A binder for this site on PqqD, the pyrroloquinoline quinone biosynthesis protein from Lentisphaerota, has to cover hydrophobic side chains that lie among acidic and basic ones. Burying nonpolar surface is generally favorable, but taking a charge out of water is costly unless it finds a partner. All structures and binding outcomes here come from computation, not measurement.

The target sequence: MFEFMQKRKSSGLDRRTSLMAIPVVNASVVSVPKKQGLEITLDVRRGDGFLARFQPPVMQRRVELDEIGAAVYGMIDGERSALDIVNWFVGQYKVNRREAELSCVEFLKSLAQRGVISIAVR

The starting design, a helical minibinder of 69 residues: ETLVEKIKKLAKKLKKKAKGNSKAYVSIVFITSEAQSLVSEAENGEDEVDEEELEDIAEVLEEFLDELD

Swaps are always in the binder. Each variant is made from and compared with the reference, the best design so far.

## Variant 1

The swaps are I31->L + E59->I. In the starting design, I31 rests against target S103 and E106, and E59 forms a salt bridge with target K9.

Predicted affinity falls sharply, and no reliable binding mode emerges. Leucine branches differently from isoleucine and may fit poorly, while I59 cannot pair with a lysine. Either could be responsible.

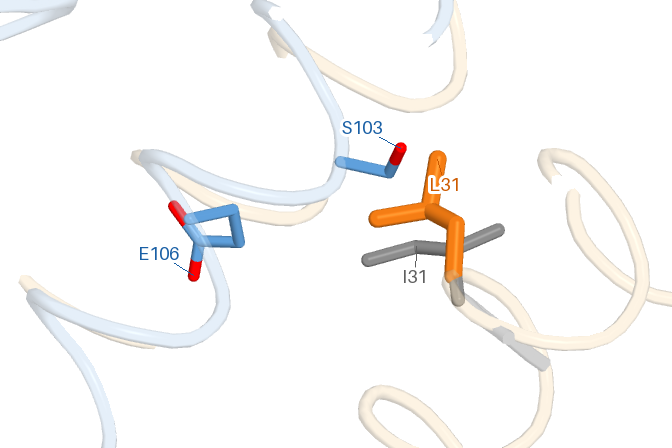
I31->L near target S103 and E106, with the old side chain in gray, the new one in orange and target residues in blue. These views use one predicted model apiece and draw its polar contacts as dashes; the description keeps to bonds found in a majority of the models.

## Variant 2

In S27->L + E34->D, the serine touches target E99, and the glutamate lies against target F107 and hydrogen-bonds to S110.

The modelled interface deteriorates. L27 reaches target F89, V95, E99 and A100, but binder I31 loses target S103. D34 keeps the S110 bond and pairs with target R114, yet leaves F107 and sits near the like-charged E106. Crowding by leucine or repulsion of aspartate may outweigh the added contacts.

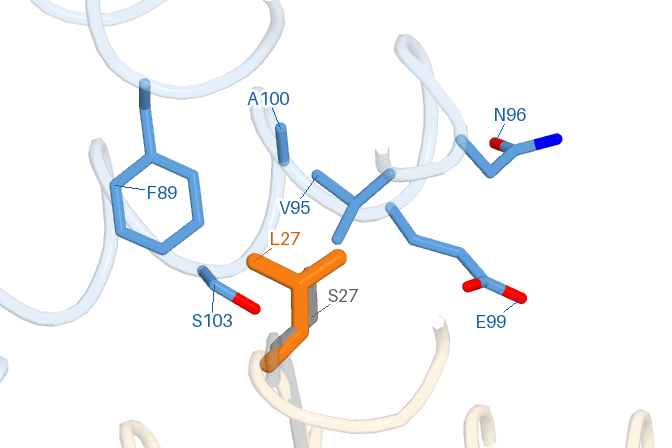
S27->L among target F89, V95, N96, E99, A100 and S103.

## Variant 3

L38->S + E46->N changes a leucine that leans on target R114 and a loop glutamate with no consistent partner.

The pair is predicted to destabilize the complex severely, leaving the binder's placement uncertain. Arginine has a hydrocarbon stem that leucine can cover and serine cannot, which may matter, although a negative charge is also removed.

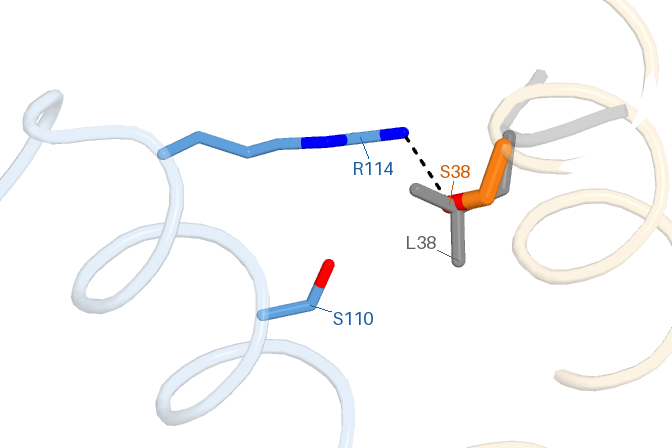
L38->S beside target S110 and R114.

## Variant 4

L38->A + E67->K again alters the leucine on target R114, along with binder E67, which lies along target R98 and pairs with its charge.

Predicted binding is greatly impaired, with no dependable docked structure. Lysine would bring a positive charge toward an arginine, and alanine would cover little of R114. Shrinking L38 has now twice accompanied a large loss, though never as the only swap.

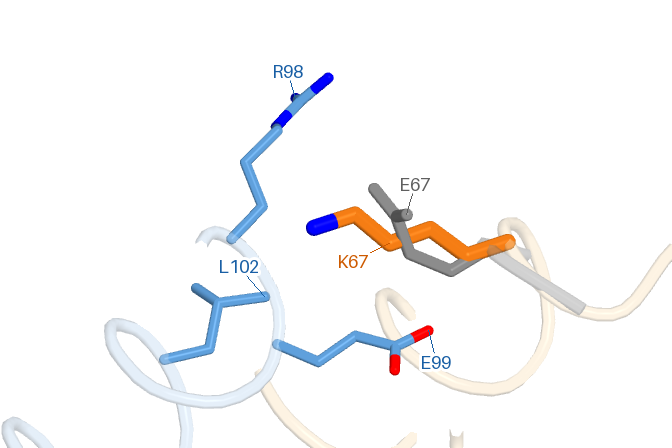
Binder E67->K near target R98, E99 and L102.

## Variant 5

V60->P + E67->I lies in the binder's third helix, where V60 touches target E106 and E67 forms its salt bridge with target R98.

The modelled interface deteriorates badly. P60 still touches E106, while I67 only grazes target R98, E99 and L102. Binder E63 picks up target R15, and binder E53 leaves target Q113. Proline lacks the backbone NH needed in mid-helix, so distortion is a plausible cause, alongside the lost salt bridge.

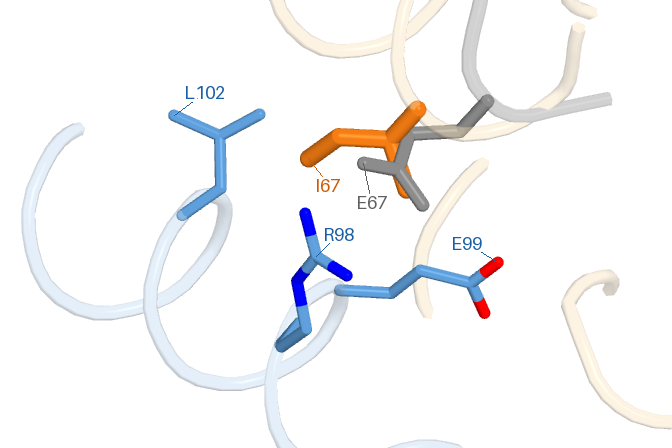
Binder E67->I with target R98, E99 and L102.

## Variant 6

S27->N + F64->W replaces the serine beside target E99 and a phenylalanine that covers target E99, L102 and S103.

Predicted affinity drops steeply, and the binder cannot be placed with confidence. Both new side chains are larger and face the same stretch of target helix, so either may overfill the space.

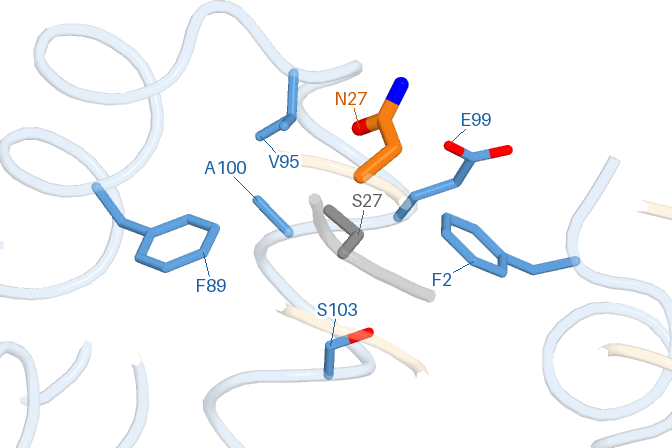
S27->N with target F2, F89, V95, E99, A100 and S103.

## Variant 7

With V29->K + E53->L, the outgoing valine touches target I68, and the outgoing glutamate pairs with target R61 and contacts Q113.

This variant is predicted to stabilize the complex and becomes the reference. K29 keeps the I68 contact and adds a salt bridge to target D66, while L53 settles against target S110 and Q113. Binder E48 takes over the pairing with R61, and binder S27 hydrogen-bonds to target E99, though binder E67 loses its salt bridge. Lysine probably suits a spot where nonpolar surface adjoins an acid, and leucine may pack better than glutamate; their contributions cannot be separated.

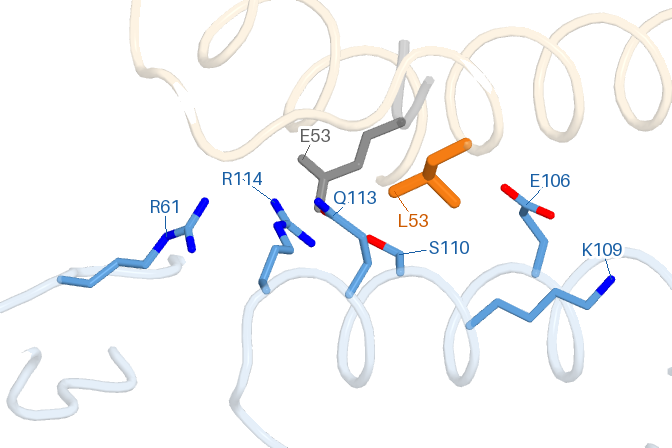
E53->L with target R61, E106, K109, S110, Q113 and R114.

## Variant 8

E41->D + E48->N shortens two side chains. E41 pairs with target R114, while E48 pairs with target R61 and bonds through the backbone to Q113.

Predicted affinity holds steady, so the reference stays. D41 retains its salt bridge, and N48 keeps the backbone bond while touching both arginines. Binder D47 now pairs with R61, suggesting that neighboring acids in this loop can stand in for one another.

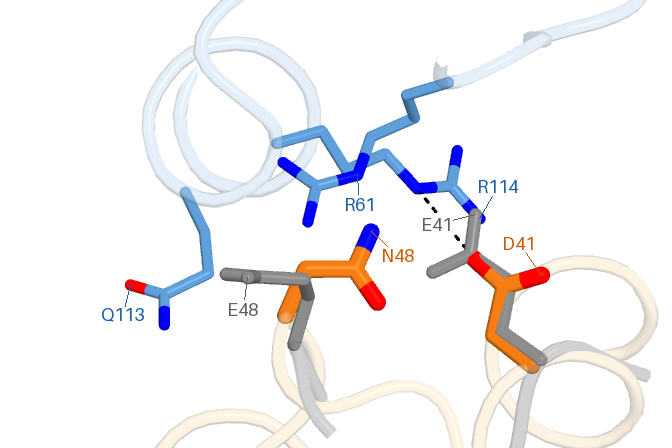
E48->N + E41->D with target R61, Q113 and R114.

## Variant 9

I31->T + F64->K replaces the isoleucine on target S103 and E106 and the phenylalanine on target E99 and L102.

The swaps are predicted to impair binding severely, and no trustworthy arrangement results. Both make a nonpolar contact more polar, which likely weakens packing along this target helix. Their individual effects remain unknown.

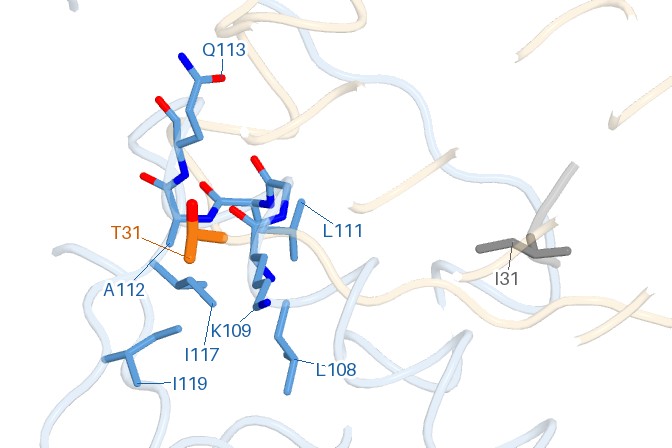
I31->T, with the variant laid onto the earlier design's pose, showing target L108 through Q113, I117 and I119.

## Variant 10

Next comes F30->D + E48->R. F30 occupies a pocket formed by target I68, G69, V72, F89, S103, C104 and F107, and E48 engages target R61 and Q113.

Predicted affinity falls a long way, and the model finds no convincing fit. Aspartate would put an unpaired charge in a largely hydrophobic pocket, and R48 would face another arginine. Both are likely to be unfavorable.

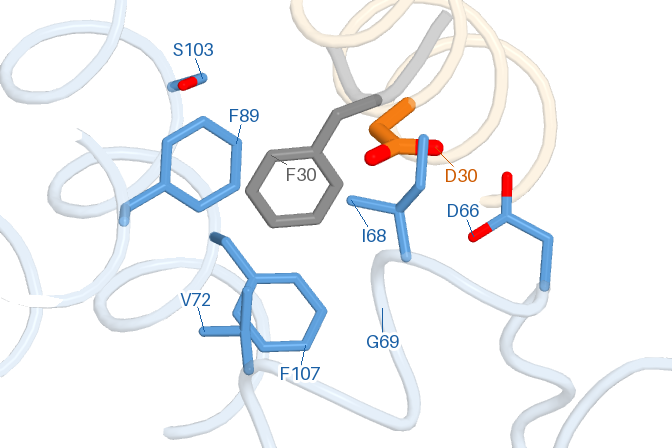
F30->D, with the variant laid onto the earlier design's pose, among target D66, I68, G69, V72, F89, S103 and F107.

## Variant 11

In E34->T + S37->T, the glutamate rests on target F107 and the serine hydrogen-bonds to target R114.

The modelled interface is about as good as before, and neither swap is kept. T34 only brushes target E106, F107 and S110, T37 has no lasting partner, and binder K29 loses its pairing with target D66. Binder S27 and E41 gain packing on target E99 and R114, respectively, which may compensate.

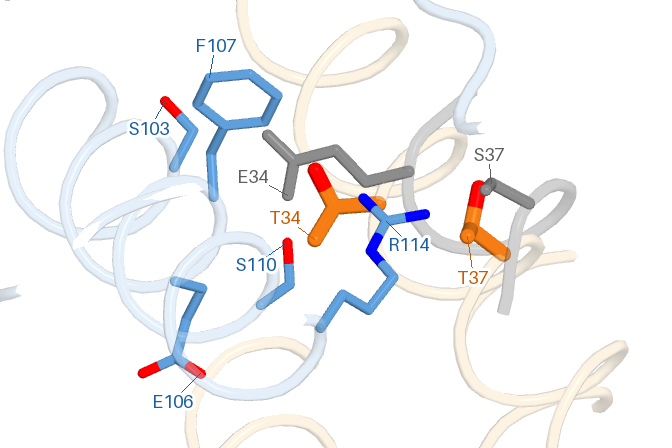
E34->T + S37->T with target S103, E106, F107, S110 and R114.

## Variant 12

E46->D + E48->S changes the loop, where E46 has no regular contact and E48 engages target R61 and Q113.

The modelled interface improves, and both swaps pass into the new reference. D46 now supplies the salt bridge to R61. S48 hydrogen-bonds to that arginine, keeps the backbone bond to Q113 and touches target R114, while binder D50 also bonds to Q113. The shorter side chains seem to let the loop share these polar partners more effectively.

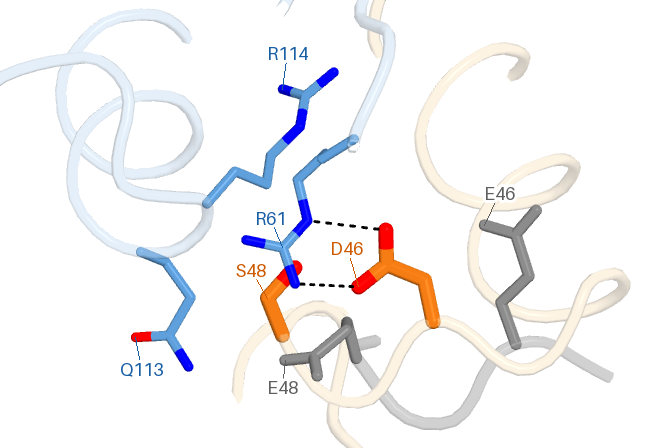
E48->S + E46->D with target R61, Q113 and R114.

## Variant 13

V60->T + E67->N concerns the valine on target L102 and E106 and the glutamate lying against target R98.

Predicted binding is essentially unchanged, and the reference stands. Threonine, shaped much like valine, keeps both contacts and adds a hydrogen bond to E106, while N67 still touches R98. The new bond may only repay the cost of taking a hydroxyl out of water.

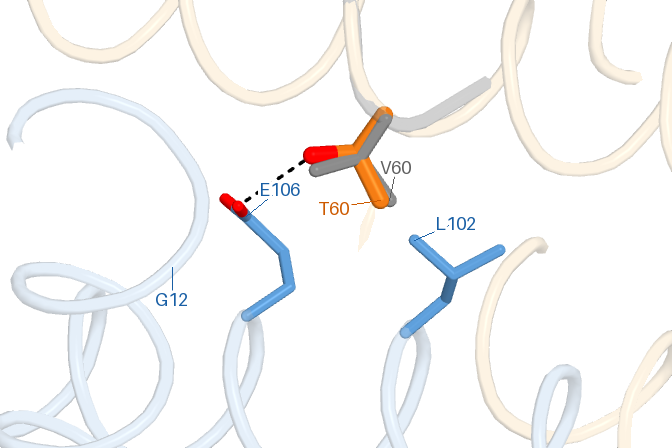
V60->T with target G12, L102 and E106.

## Variant 14

K23->E + F30->L alters a loop lysine that skims target K94, V95, N96 and E99, and the phenylalanine in the hydrophobic pocket.

Predicted affinity stays roughly level, so the swaps are set aside. L30 keeps the pocket contacts except target G69, and E23 makes a backbone-to-backbone hydrogen bond with N96. A smaller hydrophobic residue appears tolerable in the pocket, at least in this combination.

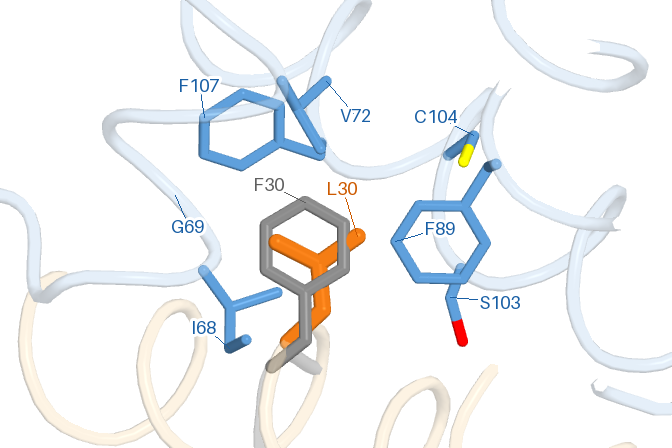
F30->L among target I68, G69, V72, F89, S103, C104 and F107.

## Variant 15

A24->H + V26->P sits at the start of the binder's second helix. A24 scarcely reaches target E99, and V26 contacts target I68 and Y93.

The pair is predicted to improve binding and is carried forward as the reference. H24 lies against E99 and hydrogen-bonds to it, while P26 rests on target Y93 and V95. Binder S37 also bonds to the backbone of target E64. Proline often suits a helix's first turn, where its missing NH is not needed, but either swap could account for the gain.

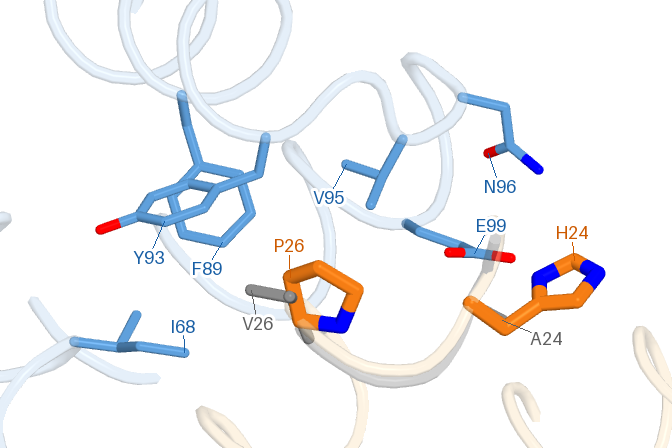
V26->P + A24->H with target I68, F89, Y93, V95, N96 and E99.

## Variant 16

In S27->A + E67->N, the serine touches target V95 and hydrogen-bonds to E99. The binder's glutamate pairs with target R98 but is also close to the negative E99.

The predicted stability of the complex hardly changes, and the reference is retained. A27 keeps the V95 contact, while N67 barely reaches R98 and E99. Losing attraction and repulsion together may roughly cancel, and small size may matter more than the hydroxyl at position 27.

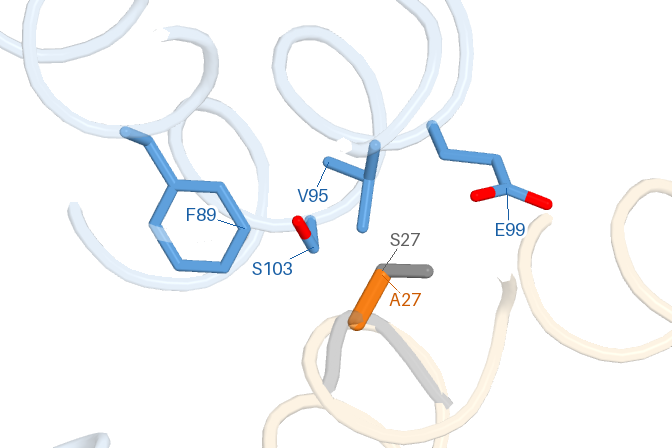
S27->A with target F89, V95, E99 and S103.

## Variant 17

F30->L + D56->S changes the pocket phenylalanine and an aspartate that pairs with target K109 near the like-charged E106.

This combination is predicted to destabilize the complex. L30 again loses target G69, S56 hydrogen-bonds to E106 and K109, and binder S27 lets go of target V95 and E99. Since leucine was tolerated earlier, the lost salt bridge is a suspect, although the reference has changed and may now depend more on phenylalanine.

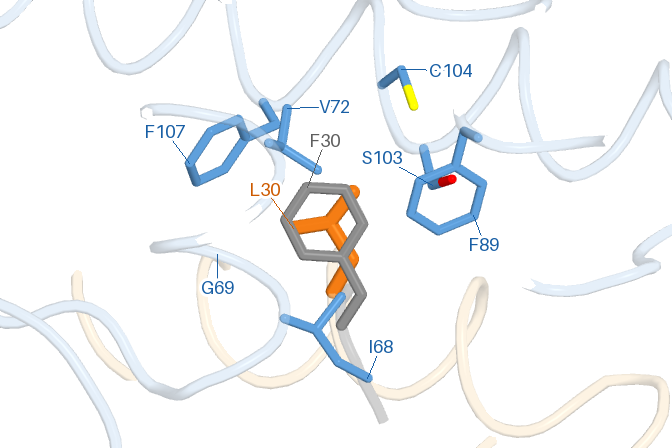
F30->L with target I68, G69, V72, F89, S103, C104 and F107.

## Variant 18

H24->P + S48->E replaces the histidine bonded to target E99 and the serine that engages target R61, Q113 and R114.

Predicted affinity falls substantially. P24 has no stable contact. E48 pairs with R61 but gives up Q113 and R114, and binder D46 no longer packs against R61. Glutamate served at position 48 in earlier references, so the loss may reflect competition with D46, removal of the histidine, or both.

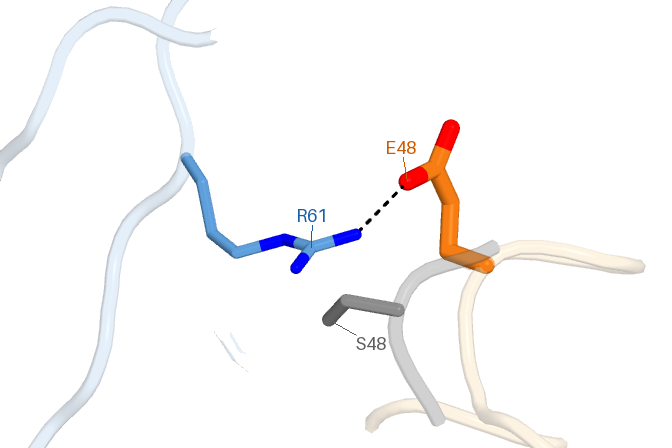
S48->E beside target R61, with the old binder laid onto the new pose.

## Variant 19

K23->E + I57->T changes a lysine in glancing contact with target K94, V95 and E99, and an isoleucine resting on target E106.

The modelled interface neither improves nor deteriorates appreciably, and the reference stays. E23 remains peripheral, and T57 trades packing for a hydrogen bond to E106, perhaps an even exchange. Binder E34 loses its bonds to target S110 and R114 without evident cost.

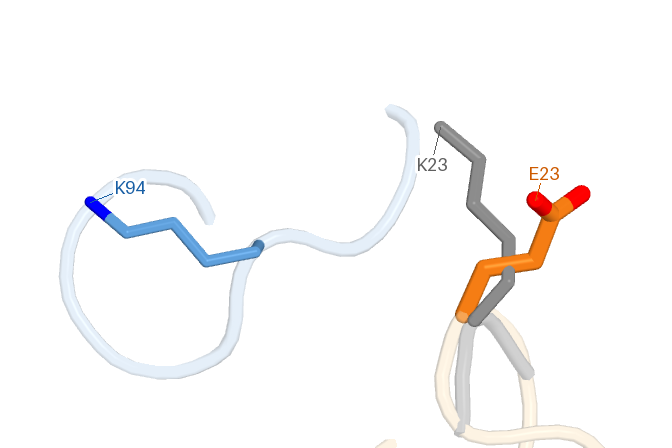
K23->E near target K94.

## What this target wants

The best design overall is variant 15, which combines A24->H + V26->P + V29->K + E46->D + E48->S + E53->L. Its modelled interface is confident, and it is predicted to bind far better than the starting design.

Its sequence: ETLVEKIKKLAKKLKKKAKGNSKHYPSIKFITSEAQSLVSEAENGDDSVDEELLEDIAEVLEEFLDELD

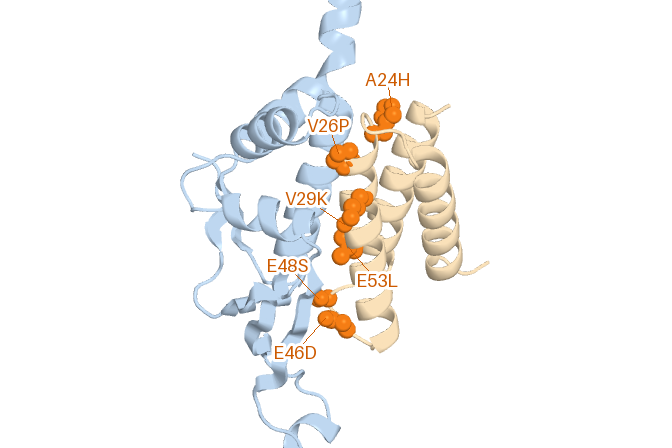
The final complex, with the target in pale blue, the binder in pale orange and the side chains that differ from the start as orange spheres.

Because swaps came in pairs, advice on single positions is inference. The predictions favor a large hydrophobic residue at binder position 30, preferably phenylalanine, in the pocket lined by target I68, V72, F89 and F107. They favor retaining the surrounding nonpolar contacts: binder I31 and F64 along the target helix from E99 to E106, and binder L38 on target R114.

At the edges, they favor side chains that both pack and hydrogen-bond or pair charges: binder H24 on target E99, binder K29 on target I68 and the acidic D66 and E67, and binder D46 and S48 around target R61. Binder P26 suits target Y93 and V95, and binder L53 suits target S110 and Q113. Position 27 is best kept small, and an acid at 56 facing target K109 appears worth retaining. Binder positions 23, 37, 41, 57, 60 and 67 accept some substitutions with little predicted change.

The predictions argue against charge in the hydrophobic pocket, positive side chains facing target R61 or R98, shrinking binder L38, enlarging binder S27 or F64, and proline in the middle of a helix.